The target is a bacterial EndoU nuclease domain from a Pseudomonas protein. Its binding site spans several strands and nearby loops, where lysines lie among small polar and hydrophobic side chains. The binder is a 76-residue miniprotein that presents two helices to this surface.

Target sequence: MNKRIVRNCTRLALVSLVTLTGIGAAQADPTCSKGILAGTPRINAQHIFCGEVSAPDVAKGFHSRPGGINPDSVSNAPAGTHGAGDVYTLKNFTIAEGARSGTKSISTMFPDRCTETQVIAAVRNAYATKVQDASNKSKYVGSSGTECQKGTPAAAFDIVFYLNGDLINTAYPKP

Starting binder sequence: QGSSSSSSSSRRRRRAAMRAELERQKRELRELKRELLRRAERNKDGRDELEDFISEMFEVEDQLQMIEQLEEQAHI

The predicted pose of the binder on its target:
């Protein structure tokens, strides 16, 4: 039901003819700020824990919400912990970043019982155990290891991630 | 173990509804994939944006594969 990725695209730009002032008040500044974590590899924690919105309004990321608590950057996603500590999918939610917002059709989520530190440790373990995808040289799969595990009884799971140089820009659990 | 009864016609309707919903999700994901490819093509010179479109496209592809695996396991 809503794949209007280009909703709110720049069609508004044509109102620019006279004086467009004072309408930005409808936008909330997101308080979710995680940045890019140093190390080898560097890890885009902003992408994983907050999501991002690129031009014109493309929502990306958001794969972990410890404790089932949505960050202020995310709306229209049900709050609360999901399942018995499993990986899961969120669909059709909104990410806001600065003056932009967009609808994300799907995200595969790390278990809500994993803290941010545990998720990052799992991503670093996936990097250490990575196997490159046969058809996409930027895509890798590795193991979450012991710091973040799914289900009952707890088990490691596969993490898909993408490298741009020394930066992991995207990482999500494989279901 | 008591079985809570669902009639066989009710069970068939649930399977048909699940199949229809999975087909709808696959169509939406395929359309999103095509749109992401079009944006990637338009933005070849935007390096960071291109990488983001490609990674989101592959997340969509992984979800399509997961849906196909669920259909296989459920014999749908």
């Amino acid at each position: 039901m809503n794949k209007r990725i280009v909703r709110n695209c720049t069609r508004l730009a044509l109102v620019s003819l006279v004086t467009l002032t004072g309408i930005g008040a409808a936008q909330a500044d997101p308080t979710c700020s995680k940045g890019i974590l140093a190390g080898t590899p560097r890890i885009n924690a902003q992408h994983i824990f907050c999501g991002e919105v690129s031009a014109p309004d493309v929502a990306k990321g958001f794969h972990s919400r410890p404790g089932g608590i949505n960050p202020d950057s995310v709306s229209n996603a049900p709050a609360g912990t999901h399942g018995a500590g499993d990986v899961y999918t969120l669909k059709n939610f909104t990410i806001a970043e600065g003056a932009r917002s967009g609808t994300k059709s799907i995200s595969t989520m790390f278990p809500d019982r994993c803290t941010e530190t545990q998720v990052i440790a799992a991503v670093r373990n996936a990097y250490a155990t990575k196997v490159q995808d046969a058809s996409n040289k930027s895509k890798y799969v590795g193991s979450s290891g012991t710091e973040c595990q799914k289900g009952t009884p707890a088990a490691a799971f596969d993490i898909v991630f993408y490298l741009n140089g020394d930066l992991i820009n995207t990482a999500y659990p494989k279901p | 173990q008591g079985s809570s009864s669902s009639s066989s016609s009710s069970r068939r309707r649930r399977r048909a509804a699940m199949r229809a919903e999975l087909e709808r999700q696959k169509r939406e994901l395929r359309e999103l994939k095509r749109e992401l490819l079009r944006r990637a093509e338009r933005n070849k010179d935007g390096r960071d944006e291109l990488e983001d479109f490609i990674s989101e496209m592959f997340e969509v592809e992984d979800q399509l594969q997961m849906i196909e695996q669920l259909e296989e396991q459920a014999h749908i």

None of these binders has been made or assayed; all structures and binding effects are computed. Each mutant is built on, and compared with, the best design so far.

## Mutant 1: R30K and Q63N

The sequence containing R30K and Q63N is predicted to bind more loosely than the starting design, which is retained. Binder R30, in helix 1, has no lasting target contact, whereas Q63, in helix 2, rests against target I106 and hydrogen-bonds to T108. The mutant cannot be placed reliably on the target, and neither substitution can be singled out.

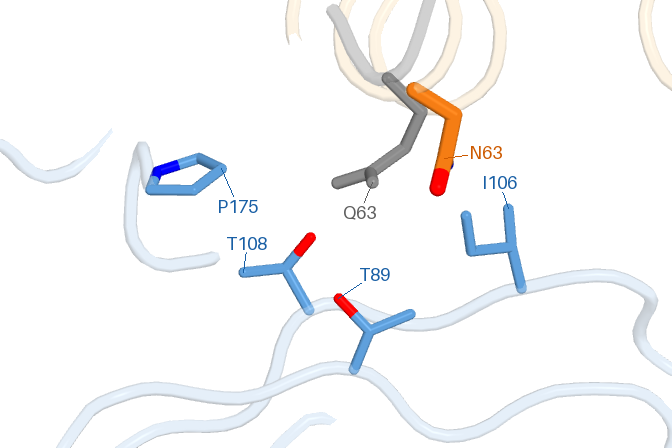
Q63N superposed on the earlier pose near target I106 and T108, with the old side chain gray, the new one orange and target residues blue. In every panel, a dashed line is a polar contact in that particular model; the text counts only contacts that most of the models share.

## Mutant 2: D52E

In the model, D52E makes the binder bind far better, and it is carried forward. In helix 2, D52 forms a salt bridge with target K60 and a hydrogen bond with N169. E52 still lies against K60 but pairs with K104, probably helped by its extra methylene.

The pose shifts and helix 1 gains contacts: binder E28 pairs with target K91, L36 meets S105, and R39 hydrogen-bonds to the T103 backbone. These gains appear to outweigh the loss of binder F58 against N136, Q63 against I106, and the E59 backbone bond to Y172.

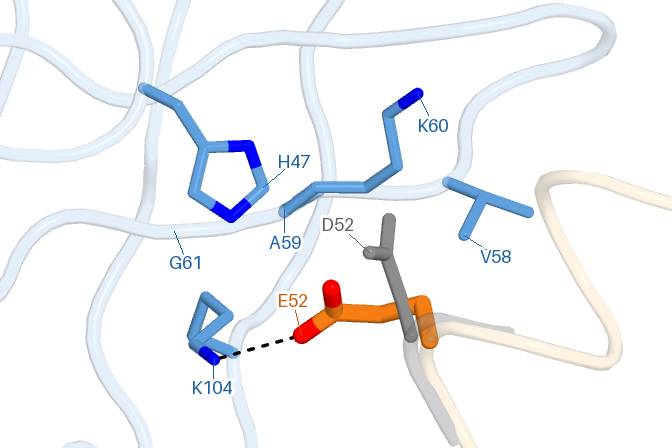
D52E near target V58, K60 and K104, with the old binder superposed on the new pose.

## Mutant 3: Q25E and E49A

Introduced together, Q25E and E49A improve the predicted affinity, and both are kept. Binder Q25 in helix 1 has no stable partner in the shifted pose, while E25 forms a salt bridge with target K91. In helix 2, A49 gives up the glutamate's hydrogen bond to S54 but still touches V58. Binder F53 loses contact with V58, and D62 with K174. The new charge pair is a plausible, though not isolated, source of the gain.

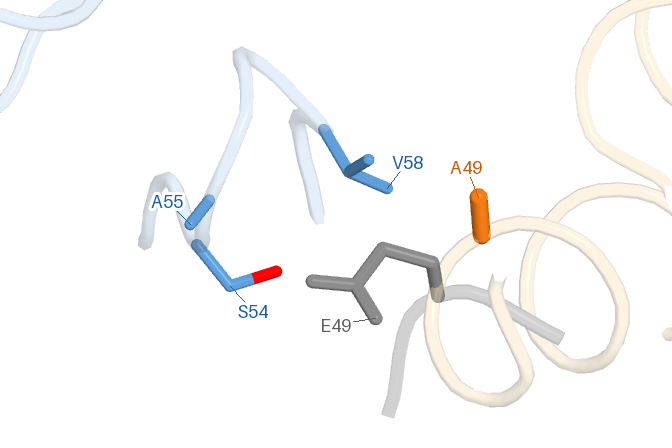
E49A beside target S54, A55 and V58.

## Mutant 4: R39K and D62E

Put simply, R39K with D62E is predicted to make the binder stick far less tightly, and the pair is dropped. Binder R39 hydrogen-bonds to target S105 and the T103 backbone. D62 lies against P175 and, in this comparison, pairs with K174, evidently an intermittent contact. Both substitutions preserve charge, yet no credible pose emerges; the contacts do not explain why.

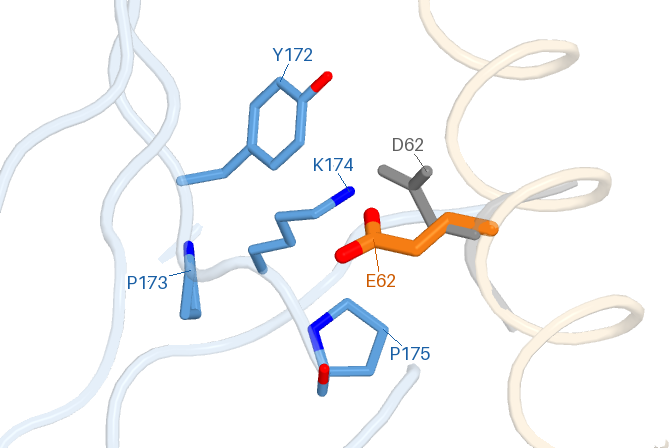
D62E superposed on the earlier pose near target K174 and P175.

## Mutant 5: R27A and L32V

R27A and L32V render the binder more potent in predicted binding, and both are adopted. In helix 1, position 27 makes no lasting target contact as arginine or alanine. L32 rests on target K91, while V32 touches S105 as well, and binder D48 gains a hydrogen bond to S54. The shorter, branched valine may let the helix sit closer, though R27A could contribute indirectly.

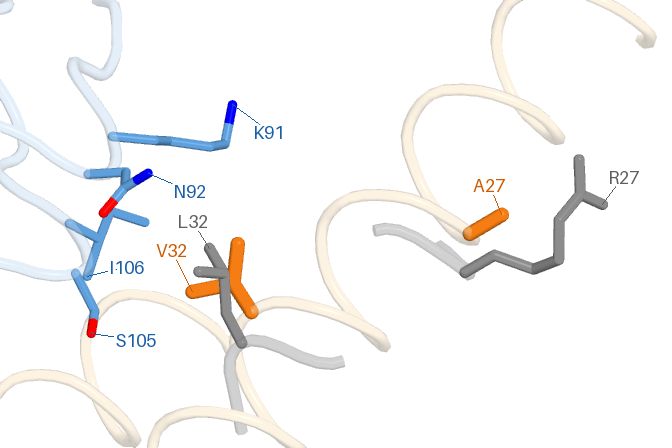
L32V and R27A, with target K91, N92, S105 and I106.

## Mutant 6: D48E

D48E leaves predicted binding about as potent as in the best design so far, and is not kept. Either acid at this helix 2 position hydrogen-bonds to target S54 and forms a salt bridge with K60. The carboxylate seems to matter more here than side-chain length.

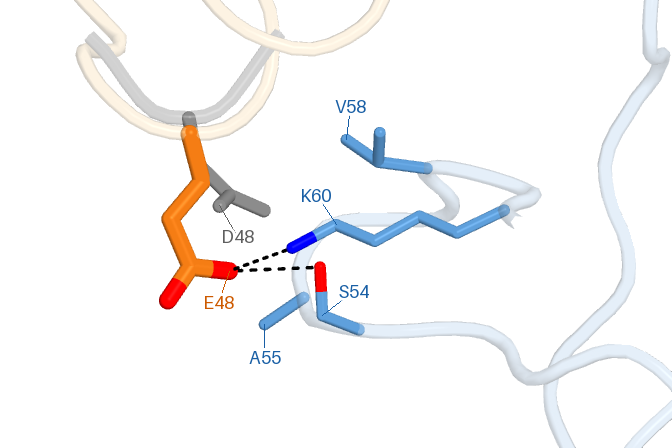
D48E beside target S54 and K60.

## Mutant 7: E52P and E59L

The sequence containing E52P and E59L is predicted to bind far more loosely and is discarded. Binder E52 lies against target V58 and K60 and pairs with K104. E59 rests on Y172 and hydrogen-bonds to the side chain and backbone of T108. No reliable pose is found for the mutant. Proline removes a charge and tends to disrupt helices, while leucine's side chain cannot hydrogen-bond, so either could be responsible.

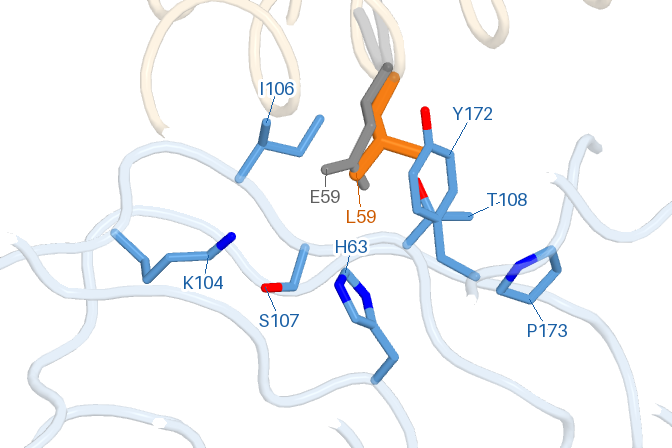
E59L superposed on the earlier pose near target S107, T108 and Y172.

## Mutant 8: E35R and A49L

By computation, E35R and A49L make the binder bind far worse, and neither is retained. Binder E35 in helix 1 only grazes target S105, as A49 does V58, yet the mutant has no dependable placement. Reversing a charge near a lysine-rich surface may be unfavorable, or leucine may crowd V58.

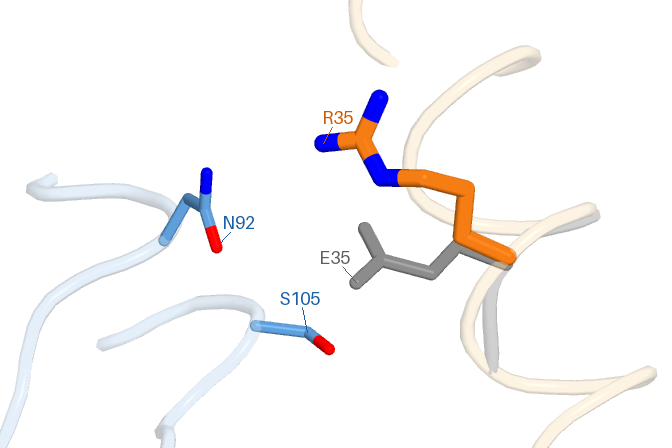
E35R superposed on the earlier pose near target N92 and S105.

## Mutant 9: E35Q

Introduced alone, E35Q greatly compromises the predicted affinity and is set aside. The faint contact at position 35 moves from target S105 to N92. Binder V32 gains I106, but R39 no longer rests against T103, and D48 loses its bonds to S54 and K60. These more distant losses may account for the decline better than the small local change does.

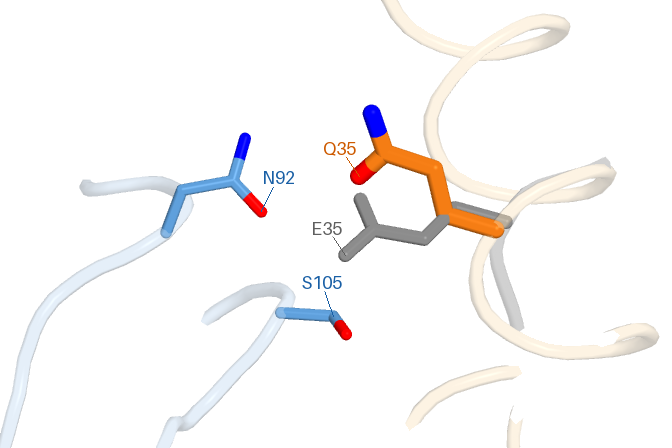
E35Q beside target N92 and S105.

## Mutant 10: R39K and Q63N

Put simply, R39K with Q63N is predicted to make the binder stick more tightly, and both are carried forward. Binder K39 preserves arginine's hydrogen bonds to target S105 and the T103 backbone, though not its packing against T103. Q63 lies against T89 and P175; the shorter N63 keeps P175 and hydrogen-bonds to T108, a possible source of the gain. Binder V32 also picks up I106. Each substitution appeared earlier in a poorer mutant, so partner substitutions and background evidently matter.

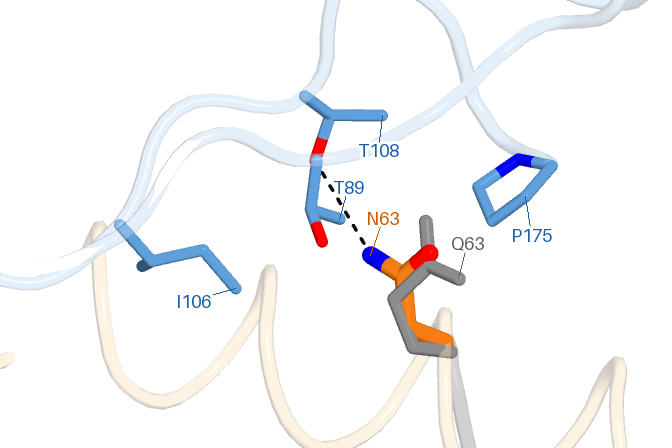
Q63N among target T89, I106, T108 and P175.

## Mutant 11: E25R and A49M

E25R and A49M render the binder far less potent in predicted binding, and are dropped. Binder E25 pairs with target K91, and A49 brushes V58; the mutant yields no trustworthy pose. Arginine would replace attraction to K91 with repulsion. Methionine, like leucine before it, adds hydrophobic bulk at position 49, but both come with a charge reversal that obscures their effect.

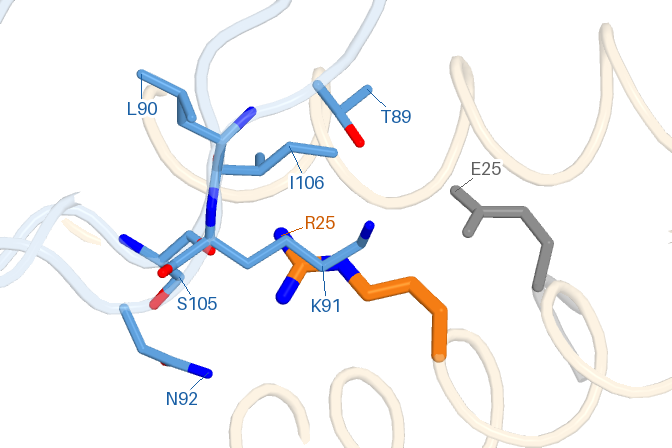
E25R superposed on the earlier pose near target K91.

## Mutant 12: V60W and N63F

Relative to the best design so far, V60W and N63F are expected to leave the binder far less potent, and are not adopted. In helix 2, V60 sits against target I106, while N63 hydrogen-bonds to T108 and touches P175. The mutant cannot be positioned with confidence. The aromatic rings may be too large for this patch, and phenylalanine cannot replace the amide's hydrogen bond.

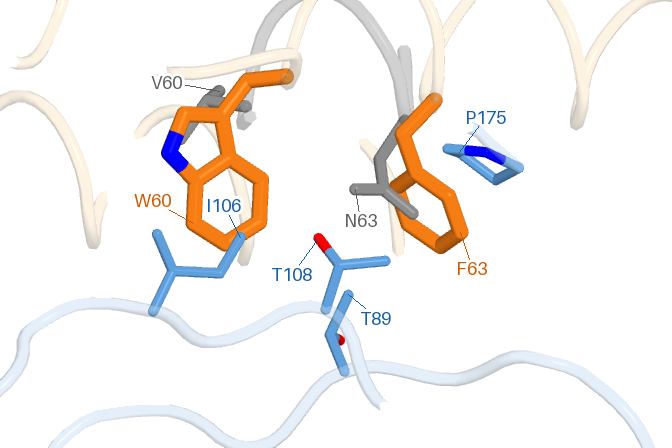
N63F and V60W superposed on the earlier pose near target I106, T108 and P175.

## Mutant 13: E35Q and M66Q

The sequence containing E35Q and M66Q is predicted to bind about as tightly as the best design so far, which stays in place. Binder Q35 skims target N92 as well as S105. In helix 2, Q66 rests on P175 just as methionine does. The earlier penalty for E35Q does not recur, perhaps because of M66Q or the K39 and N63 background; the local contacts do not settle this.

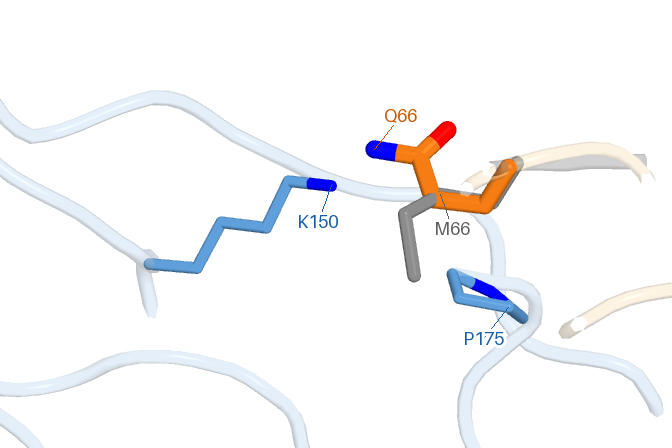
M66Q near target K150 and P175.

## Mutant 14: L29F

In the model, L29F makes the binder bind far worse, and leucine is retained. Binder L29 in helix 1 lies against target K91, whose long aliphatic stem can support hydrophobic packing. With phenylalanine, no convincing pose is obtained. The larger, rigid ring probably fits poorly against this lysine.

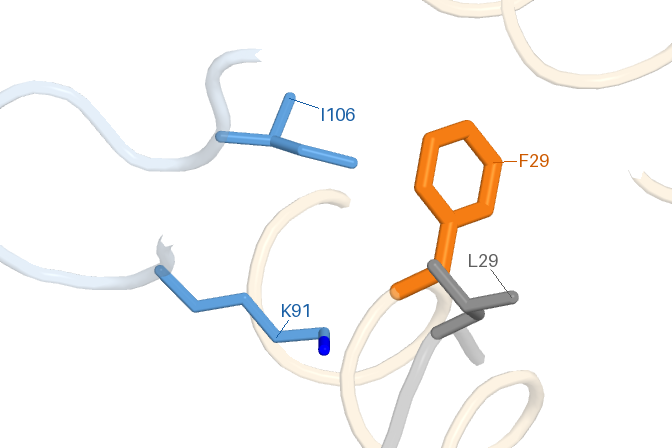
L29F superposed on the earlier pose near target K91 and I106.

## Mutant 15: D48Y and D62E

Introduced together, D48Y and D62E severely compromise the predicted affinity, and neither is kept. Binder Y48 forfeits the aspartate's bonds to target S54 and K60 and only brushes V58. E62 keeps P175 and gains a salt bridge with K139, but binder E56 loses its own with K104. Losing the acid at 48 is a plausible cause, although D62E is also present in an earlier, much poorer mutant.

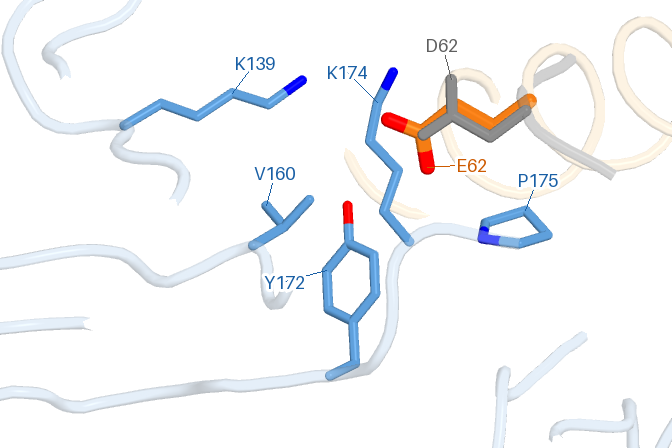
D62E near target K139, K174 and P175.

## What the target wants from a binder

The best design overall is mutant 10, which carries Q25E, R27A, L32V, R39K, E49A, D52E and Q63N. It has a confidently modelled interface and is predicted to bind far better than the starting design.

Final binder sequence: QGSSSSSSSSRRRRRAAMRAELEREKAELREVKRELLRKAERNKDGRDALEEFISEMFEVEDNLQMIEQLEEQAHI

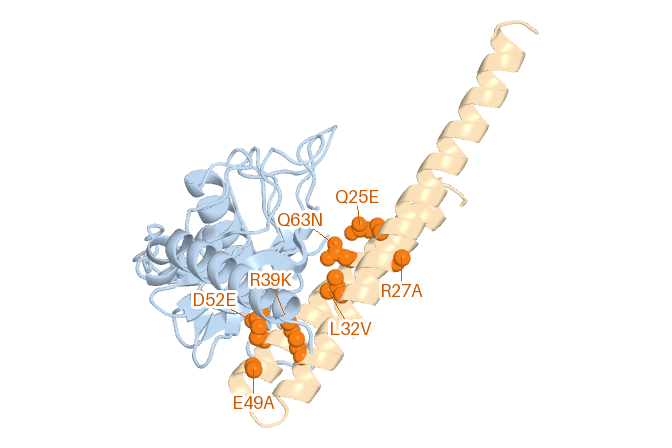
The final complex, with the target pale blue, the binder pale orange and side chains that differ from the start as orange spheres.

The predictions favor acidic binder residues facing the target's lysines: E25 and E28 at K91, aspartate or glutamate at 48 for K60 and S54, and E52 and E56 at K104. Glutamate over aspartate at 52 is the clearest single gain. Polar side chains also secure the target's T103 to T108 stretch, with K39 bonding to T103 and S105, E56 to the S105 and I106 backbone, and E59 and N63 to T108.

Modest aliphatic side chains supply the packing: binder L29 and V32 on target K91, L36 on S105, and V32 and V60 on I106. Binder D62, N63 and M66 cover P175, with glutamine apparently tolerated at 66.

The predictions disfavor phenylalanine at 29 and, depending on background, glutamine at 35. On the weaker evidence of paired substitutions, they also argue against aromatics at 48, 60 or 63, large hydrophobic residues at 49, arginine at 25 or 35, proline at 52, leucine at 59 and glutamate at 62.